# Changing a minibinder against a CopG-like DNA-binding protein

The target is a CopG-like domain-containing DNA-binding protein from Alteromonadales.

Target sequence: MKYKSLTQKAITARFSMTEYQKIEELAEQSGSNLAEVLREAWRSYKKKNDTSKELEKLKTSLLKQTFEVCSAVAGLTENERVEAITELKERLGVLNNERA

Starting binder: DSPEMRETIRELAEELAVIIEVVAKQAGMTPNEYWRRARKHVDPNNVPRMKAINGAGRILAAQ

Computed backbone of the complex, before any changes:
């Protein structure tokens, strides 16, 4: 028995009447179909999401490097560095919650 | 210069301001004096970082 390699899978989604009509209009305008419009929407979403994830990684790396440089330039003792890290984690945690 | 990049720079500026306040406090200097020292270490050709550090300076000055 040949294992059917599922190179594609189907999904079902519901749209409002207004959304459905707009998707149909886009398909007609682009000479495509509803499925192609949805696939292009997914590709666009995926690209934005991947970009956002890479930017967050870069931000985290830059913050760590910046703290290390700032601590060294200030000449912080080990105790001062530990206290700075503790306060920093608390304040950045609050800041991130406000963004959420 | 995407909307995602602008938001990331804004978030970075806020976080840099916090780092500067925390480290300056431990070092016994004002945040604004430490900001001026930290800004000198930013590559002026790195426009996103320059925007972020300048944004941090505005945040610190508003306090």
């Amino acid at each position: 028995m040949k294992y059917k390699s599922l190179t594609q899978k189907a999904i079902t989604a519901r749209f409002s009447m207004t959304e459905y009509q707009k998707i149909e209009e886009l398909a007609e305008q682009s000479g495509s179909n509803l499925a192609e419009v949805l696939r292009e929407a997914w590709r666009s979403y995926k690209k934005k999401n991947d970009t956002s994830k890479e930017l967050e990684k870069l931000k985290t790396s830059l913050l760590k490097q910046t703290f290390e440089v700032c601590s060294a330039v200030a000449g912080l003792t080990e105790n001062e560095r530990v206290e700075a890290i503790t306060e920093l984690k608390e304040r950045l945690g609050v800041l991130n919650n406000e963004r959420a | 210069d995407s909307p995602e990049m602008r938001e990331t720079i804004r978030e970075l500026a806020e976080e840099l301001a916090v780092i500067i306040e925390v480290v300056a406090k431990q070092a016994g200097m004002t945040p604004n004096e430490y900001w001026r020292r930290a800004r000198k270490h930013v590559d002026p050709n790195n426009v996103p970082r320059m925007k972020a550090i300048n944004g941090a300076g505005r945040i610190l000055a508003a306090q």

All structures and binding effects described here are predicted by computer; none has been measured in a laboratory.

## E14F

Glu14, on the binder's first helix, forms a salt bridge with target Arg99. Replacing it with phenylalanine is predicted to be damaging, so the starting sequence remains the working design. The mutant has no reliably modelled position on the target, but a plausible cause is that a neutral ring cannot replace the charge pair.

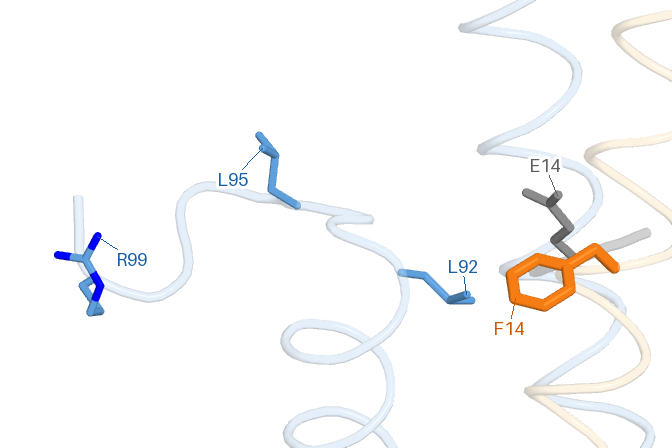
E14F near target Leu92, Leu95 and Arg99, with the old side chain in gray, the new one in orange and target residues in blue. The close-ups each come from a single predicted structure, whose polar contacts are dashed; a bond that most other predictions lack is treated as absent in the text.

## E14R + R49L

This mutant reverses the charge of binder Glu14, the partner of target Arg99, and puts leucine in place of third-helix Arg49, which rests against target Leu62. It ranks worse, and its placement is uncertain. Repulsion between the new arginine and target Arg99 could contribute, though the two changes cannot be separated.

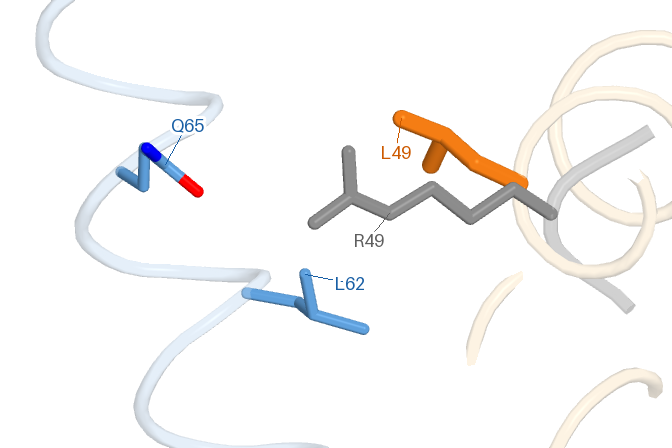
R49L beside target Leu62 and Gln65.

## E4L + E15W

Binder Glu4 only grazes target Lys48, Ser52 and Leu55. Binder Glu15 is far more involved, lying against target Leu63 and Leu92 while bridging to Lys59 and Arg99. Changing them to leucine and tryptophan is predicted to be damaging. No dependable complex emerges, perhaps because tryptophan is bulky and can make neither salt bridge.

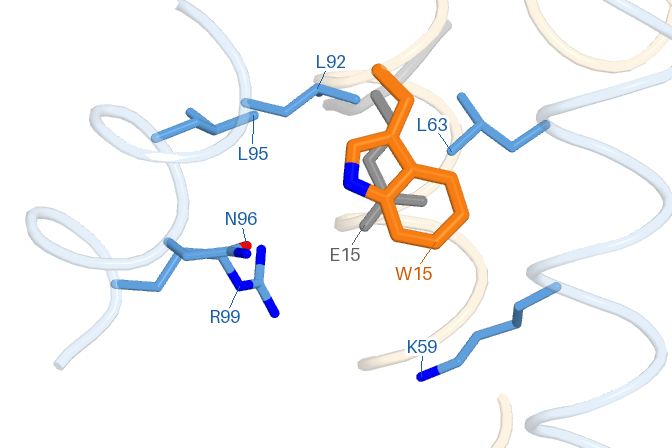
E15W among target Lys59, Leu63, Leu92 and Arg99.

## E4L + E14Y + V23Y

Here leucine replaces the binder's peripheral Glu4, and tyrosines replace Glu14, paired with target Arg99, and Val23, nestled against target Phe67 and Cys70. The combination ranks worse and cannot be placed with confidence. Crowding at position 23 and the missing charge at position 14 are both reasonable suspects.

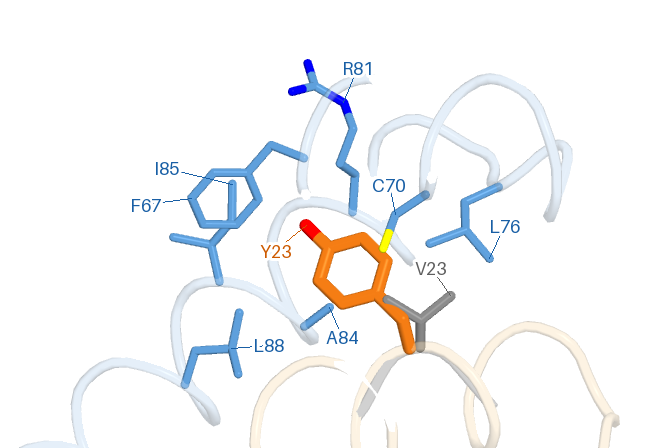
V23Y near target Phe67, Cys70, Leu76 and Leu88.

## E11R + V23R

Binder Glu11 makes a salt bridge with target Lys59 and a backbone hydrogen bond with target Arg99. It becomes arginine, as does Val23, the binder's contact with target Phe67 and Cys70. The prediction is strongly damaging, with no clear binding arrangement. Positive charge probably suits neither the basic neighbors of one site nor the nonpolar surroundings of the other.

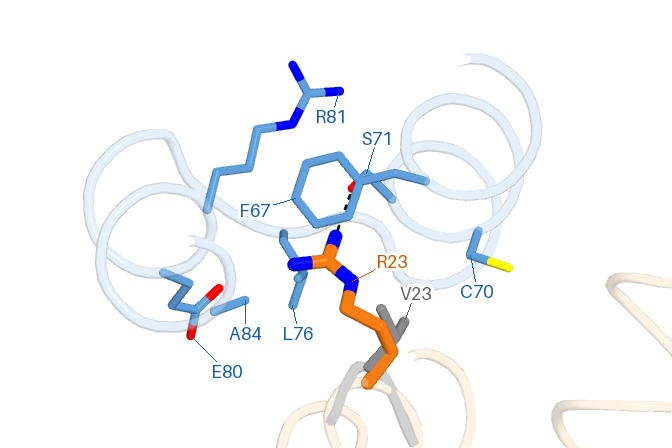
V23R near target Phe67, Cys70, Ser71 and Leu76.

## V23E + R37M + R49V

Binder Val23, beside target Phe67 and Cys70, now becomes glutamate. Methionine replaces second-helix Arg37, which has no consistent partner, and valine replaces Arg49, next to target Leu62. This mutant ranks far worse. Its geometry is unresolved, but pulling an acid out of water onto a nonpolar patch would likely be costly.

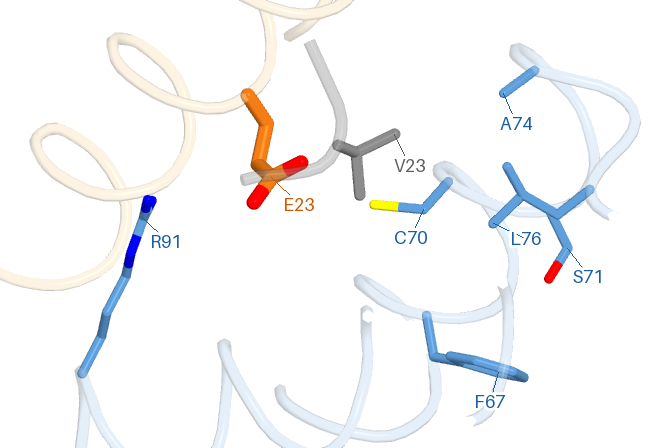
V23E near target Phe67, Cys70, Ala74 and Leu76.

## V22L + R37I

Binder Val22, which touches target Ala84 and Glu87, grows to leucine, while the unengaged Arg37 becomes isoleucine. The pair is predicted to be tolerated, ranking about level with the working design, and is not kept.

Binder Leu22 meets target Glu87 and Leu88, Ile37 brushes target Val73, and Arg49 gains a hydrogen bond to target Thr66. Some first-helix packing against target Ala84, Leu92 and Arg99 disappears, so gains and losses may cancel.

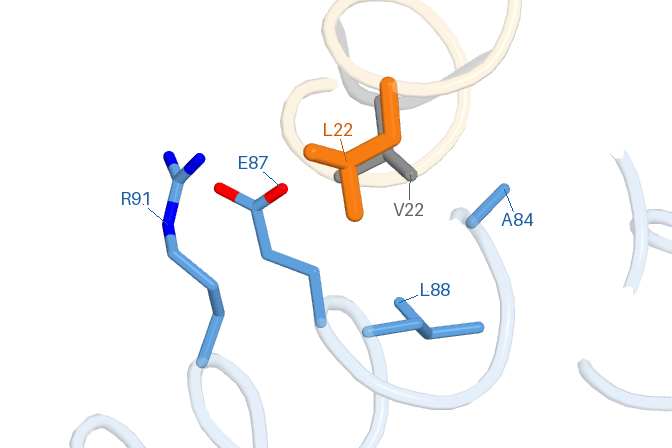
V22L beside target Ala84, Glu87, Leu88 and Arg91.

## E21Y + V22Y + R37M

Tyrosines replace binder Glu21, which pairs with target Arg91, and Val22, which sits against target Ala84 and Glu87. The binder's free Arg37 becomes methionine. Together these are predicted to be very damaging, leaving no trustworthy complex. Two adjacent rings may be too much for this stretch of helix, and tyrosine cannot form the salt bridge.

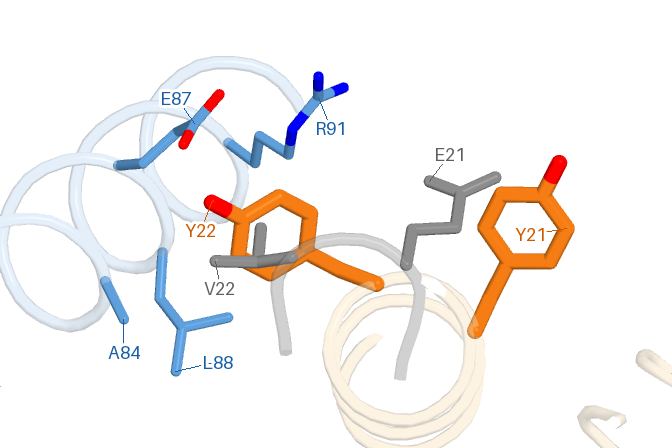
V22Y and E21Y opposite target Ala84, Glu87, Leu88 and Arg91.

## V23I + Q26R

Binder Val23, against target Phe67 and Cys70, gains one carbon as isoleucine. Binder Gln26, which contacts target Leu76, Glu80 and Ala84, becomes arginine. The mutant ranks better and becomes the working design.

Ile23 keeps both partners and adds target Ser71. Arg26 lies along target Glu83 and Ala84 and forms a salt bridge with Glu87, while binder Leu16 picks up target Leu63. Either fuller packing or a positive charge facing an acidic patch could explain the gain.

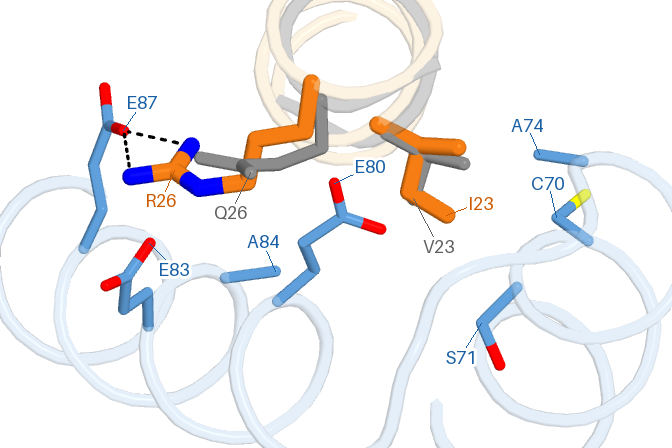
Q26R and V23I with target Cys70, Ser71, Glu83, Ala84 and Glu87.

## E4V + L12F + R49P

Binder Leu12 sits against target Lys59, Leu62 and Leu63, whereas binder Glu4 and Arg49 only skim target Leu55 and Gln65, respectively. With phenylalanine at 12, valine at 4 and proline at 49, the design ranks worse.

Phe12 keeps the same partners and Val4 settles against target Lys48, Ser52 and Leu55, but Pro49 makes no lasting contact. Binder Leu16 loses target Leu63 and Thr66, and binder Arg10 approaches target Arg99. That repulsion, or proline straining the third helix, may outweigh the added packing.

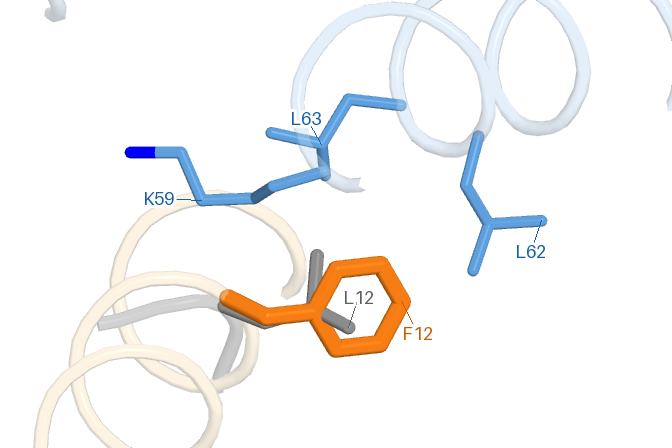
L12F against target Lys59, Leu62 and Leu63.

## I23V + H41F

Binder Ile23, touching target Phe67, Cys70 and Ser71, returns to valine, and second-helix His41, against target Val73, becomes phenylalanine. The result ranks far worse, with no reliable structure to explain why. The starting binder accommodates valine, which casts suspicion on the new phenylalanine, but neither change is tested alone.

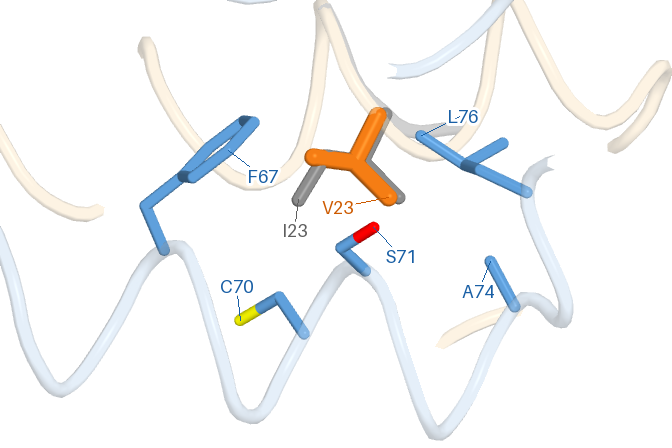
I23V beside target Phe67, Cys70 and Ser71.

## E4W + E11D

Tryptophan replaces binder Glu4, in faint contact with target Leu55, and aspartate shortens Glu11, which links target Lys59 and Arg99. This is predicted to be damaging.

Trp4 finds no stable partner. Asp11 keeps the backbone hydrogen bond, but its salt bridge moves from target Lys59 to Arg99, and binder Met5, Thr8 and Leu16 each lose a contact. The shorter acid may lack the reach to serve both basic residues.

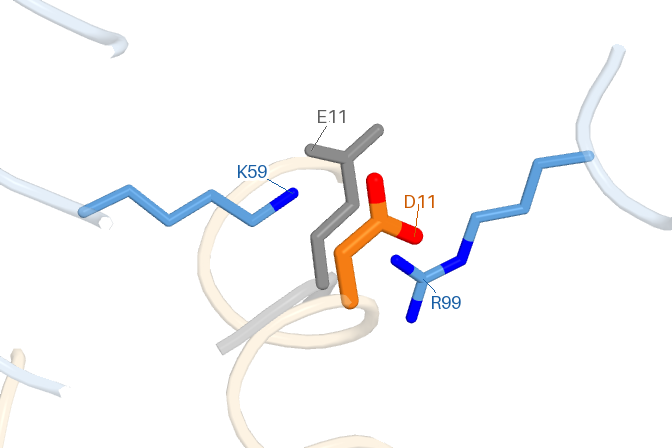
E11D with target Lys59 and Arg99.

## L12Y

Binder Leu12, lying against target Lys59, Leu62 and Leu63, becomes tyrosine. This single change is predicted to be advantageous and joins the working design.

Tyr12 retains all three contacts and adds a hydrogen bond to target Thr66. Elsewhere, binder Glu4 reaches target Lys48 and Ile23 reaches target Leu76, although Leu16 eases away from target Leu63 and Thr66. The likely benefit is that the ring covers the nonpolar surface while its hydroxyl finds a polar partner, which neither leucine nor phenylalanine can do.

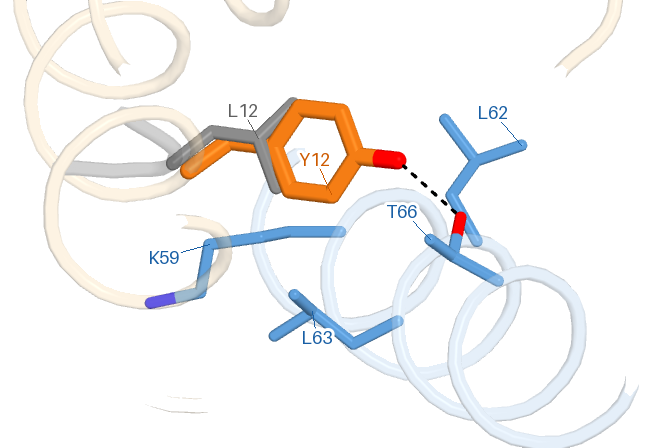
L12Y with target Lys59, Leu62, Leu63 and Thr66.

## E15K

Lysine reverses the charge of binder Glu15, which bridges target Lys59 and Arg99 and touches Leu63 and Leu92. The mutant ranks far worse.

Lys15 still contacts both leucines, but the two salt bridges vanish, and binder Glu11 loses its hold on target Arg99. New contacts farther along, with target Glu83 and Leu88, do not compensate. As a lone change, this is good evidence that the site favors negative charge.

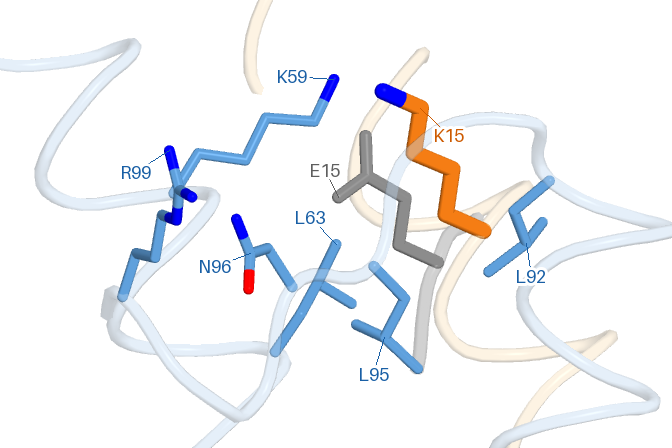
E15K among target Lys59, Leu63, Leu92 and Arg99.

## E21M + I23V + A38R

Methionine replaces binder Glu21, the partner of target Arg91. Valine replaces Ile23, which contacts target Phe67, Cys70, Ser71 and Leu76, and arginine replaces Ala38, just within reach of target Val73. The set is predicted to be highly damaging.

Met21 only brushes target Arg91, Val23 keeps just target Phe67 and Cys70, and Arg38 scarcely meets target Val69. Binder Arg26 gains a salt bridge to target Glu83 but sheds packing. Losing the charge pair at position 21 plausibly contributes, though it is not isolated.

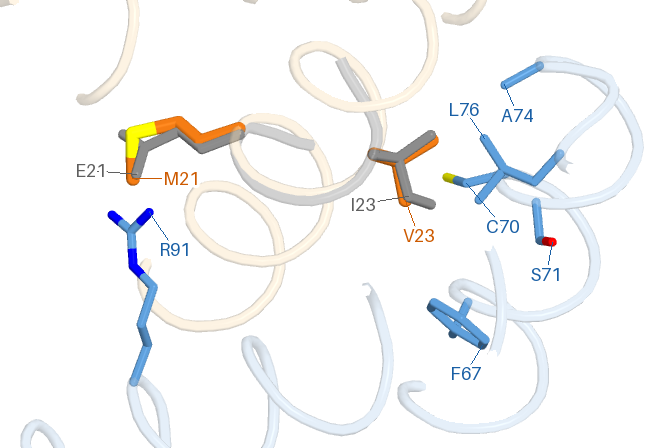
I23V and E21M with target Phe67, Cys70, Leu76 and Arg91.

## E11D + L16N + I23R

Binder Glu11, between target Lys59 and Arg99, shortens to aspartate. Leu16, lightly touching target Leu63 and Thr66, becomes asparagine, and Ile23, on the target's Phe67 and Cys70 patch, becomes arginine. This ranks far worse and yields no convincing complex. It fits the earlier hints that position 23 dislikes charge, although other changes accompany each case.

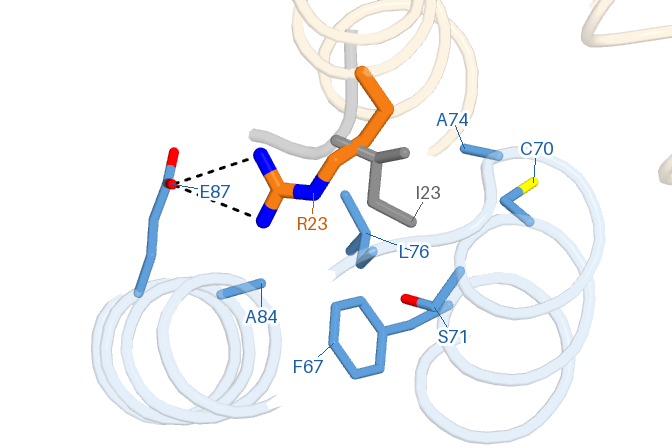
I23R near target Phe67, Cys70, Ser71 and Leu76.

## I23V + R26Q + Y34V

Two binder residues revert: Ile23, against target Phe67, Cys70, Ser71 and Leu76, and Arg26, bridged to target Glu87. Valine also replaces second-helix Tyr34, which touches target Cys70 and Ala74 and hydrogen bonds to the Cys70 backbone. The trio is predicted to be advantageous and is carried forward.

Val23 gives up target Ser71, Gln26 touches only target Ala84, and Val34 only target Cys70. However, binder Leu16, Ile19 and Met29 gain contacts with target Thr66, Cys70 and Ala74, respectively, while binder Glu4 and Thr8 lose some. A smaller residue at 34 may let its neighbors settle closer, but its effect cannot be separated from the reversions.

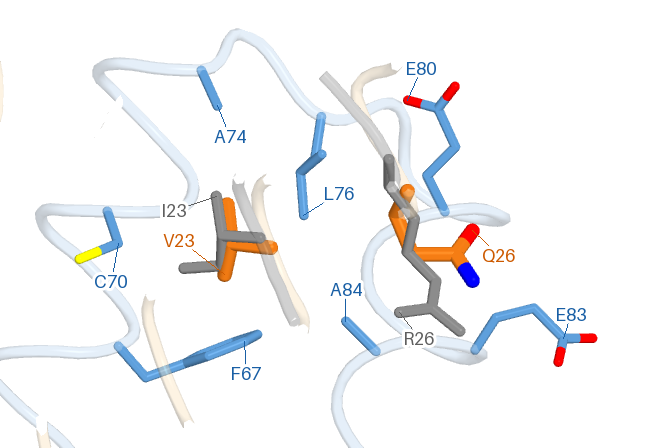
I23V and R26Q with target Phe67, Cys70, Leu76, Glu83 and Ala84.

## L16I

Binder Leu16, resting on target Thr66, is exchanged for its isomer isoleucine. The change is predicted to be tolerated, with essentially the same ranking, so the working design keeps leucine. Ile16 holds the same contact, and binder Ile19 also reaches target Thr66. Either shape appears to cover this spot adequately.

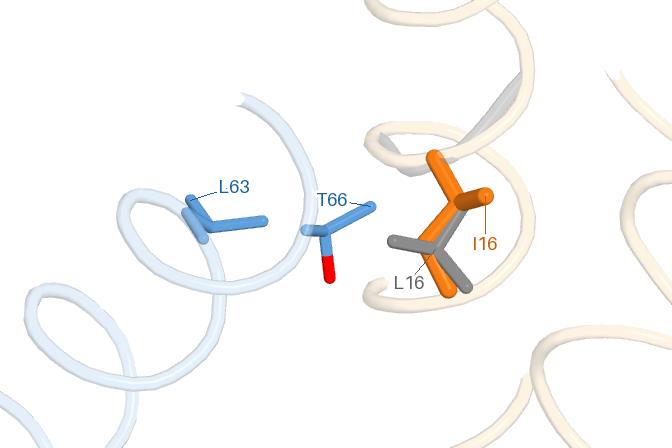
L16I beside target Leu63 and Thr66.

## The resulting binder

The best-ranked design: DSPEMRETIREYAEELAVIIEVVAKQAGMTPNEVWRRARKHVDPNNVPRMKAINGAGRILAAQ

It ranks far better than the start and has a confidently predicted interface. Because positions 23 and 26 return to their starting residues, the net difference is just L12Y + Y34V.

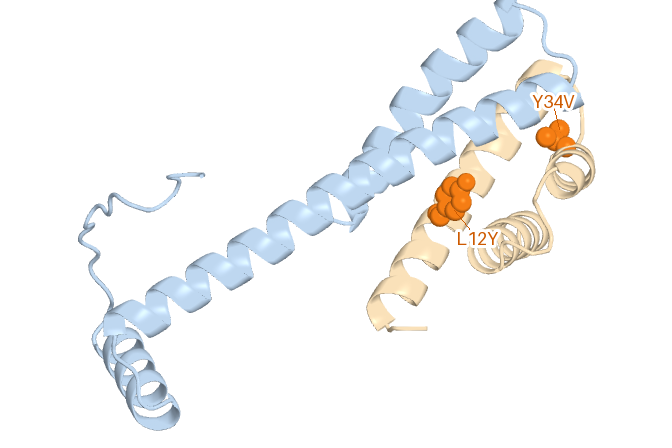
The whole final complex, with the target in pale blue, the binder in pale orange and side chains that differ from the start as orange spheres.

## What this target wants from a binder

The predictions favor a first helix with a nonpolar stripe flanked by matching charges. Binder Glu11, Glu14 and Glu15 serve the target's Lys59 and Arg99, with the clearest evidence for an acid at 15. Farther along, binder Glu21 pairs with target Arg91, and binder Lys25 with target Glu87.

The stripe consists of binder Leu16, Val18, Ile19, Val22 and Val23, covering a target surface that includes Leu63, Phe67, Cys70, Leu88 and Leu92. Modest aliphatic side chains suit it. At position 12 the predictions favor tyrosine, which both packs and hydrogen bonds to target Thr66. The second helix adds a compact Val34 against target Cys70, with binder Arg37 and His41 meeting target Val73 and Val69.

The rankings argue against lysine at 15 and phenylalanine at 14. Less directly, since the evidence comes from combined changes, they also discourage shortening or reversing the acid at 11, removing it at 21, rings at 22, 23 or 41, charge at 23, and proline at 49.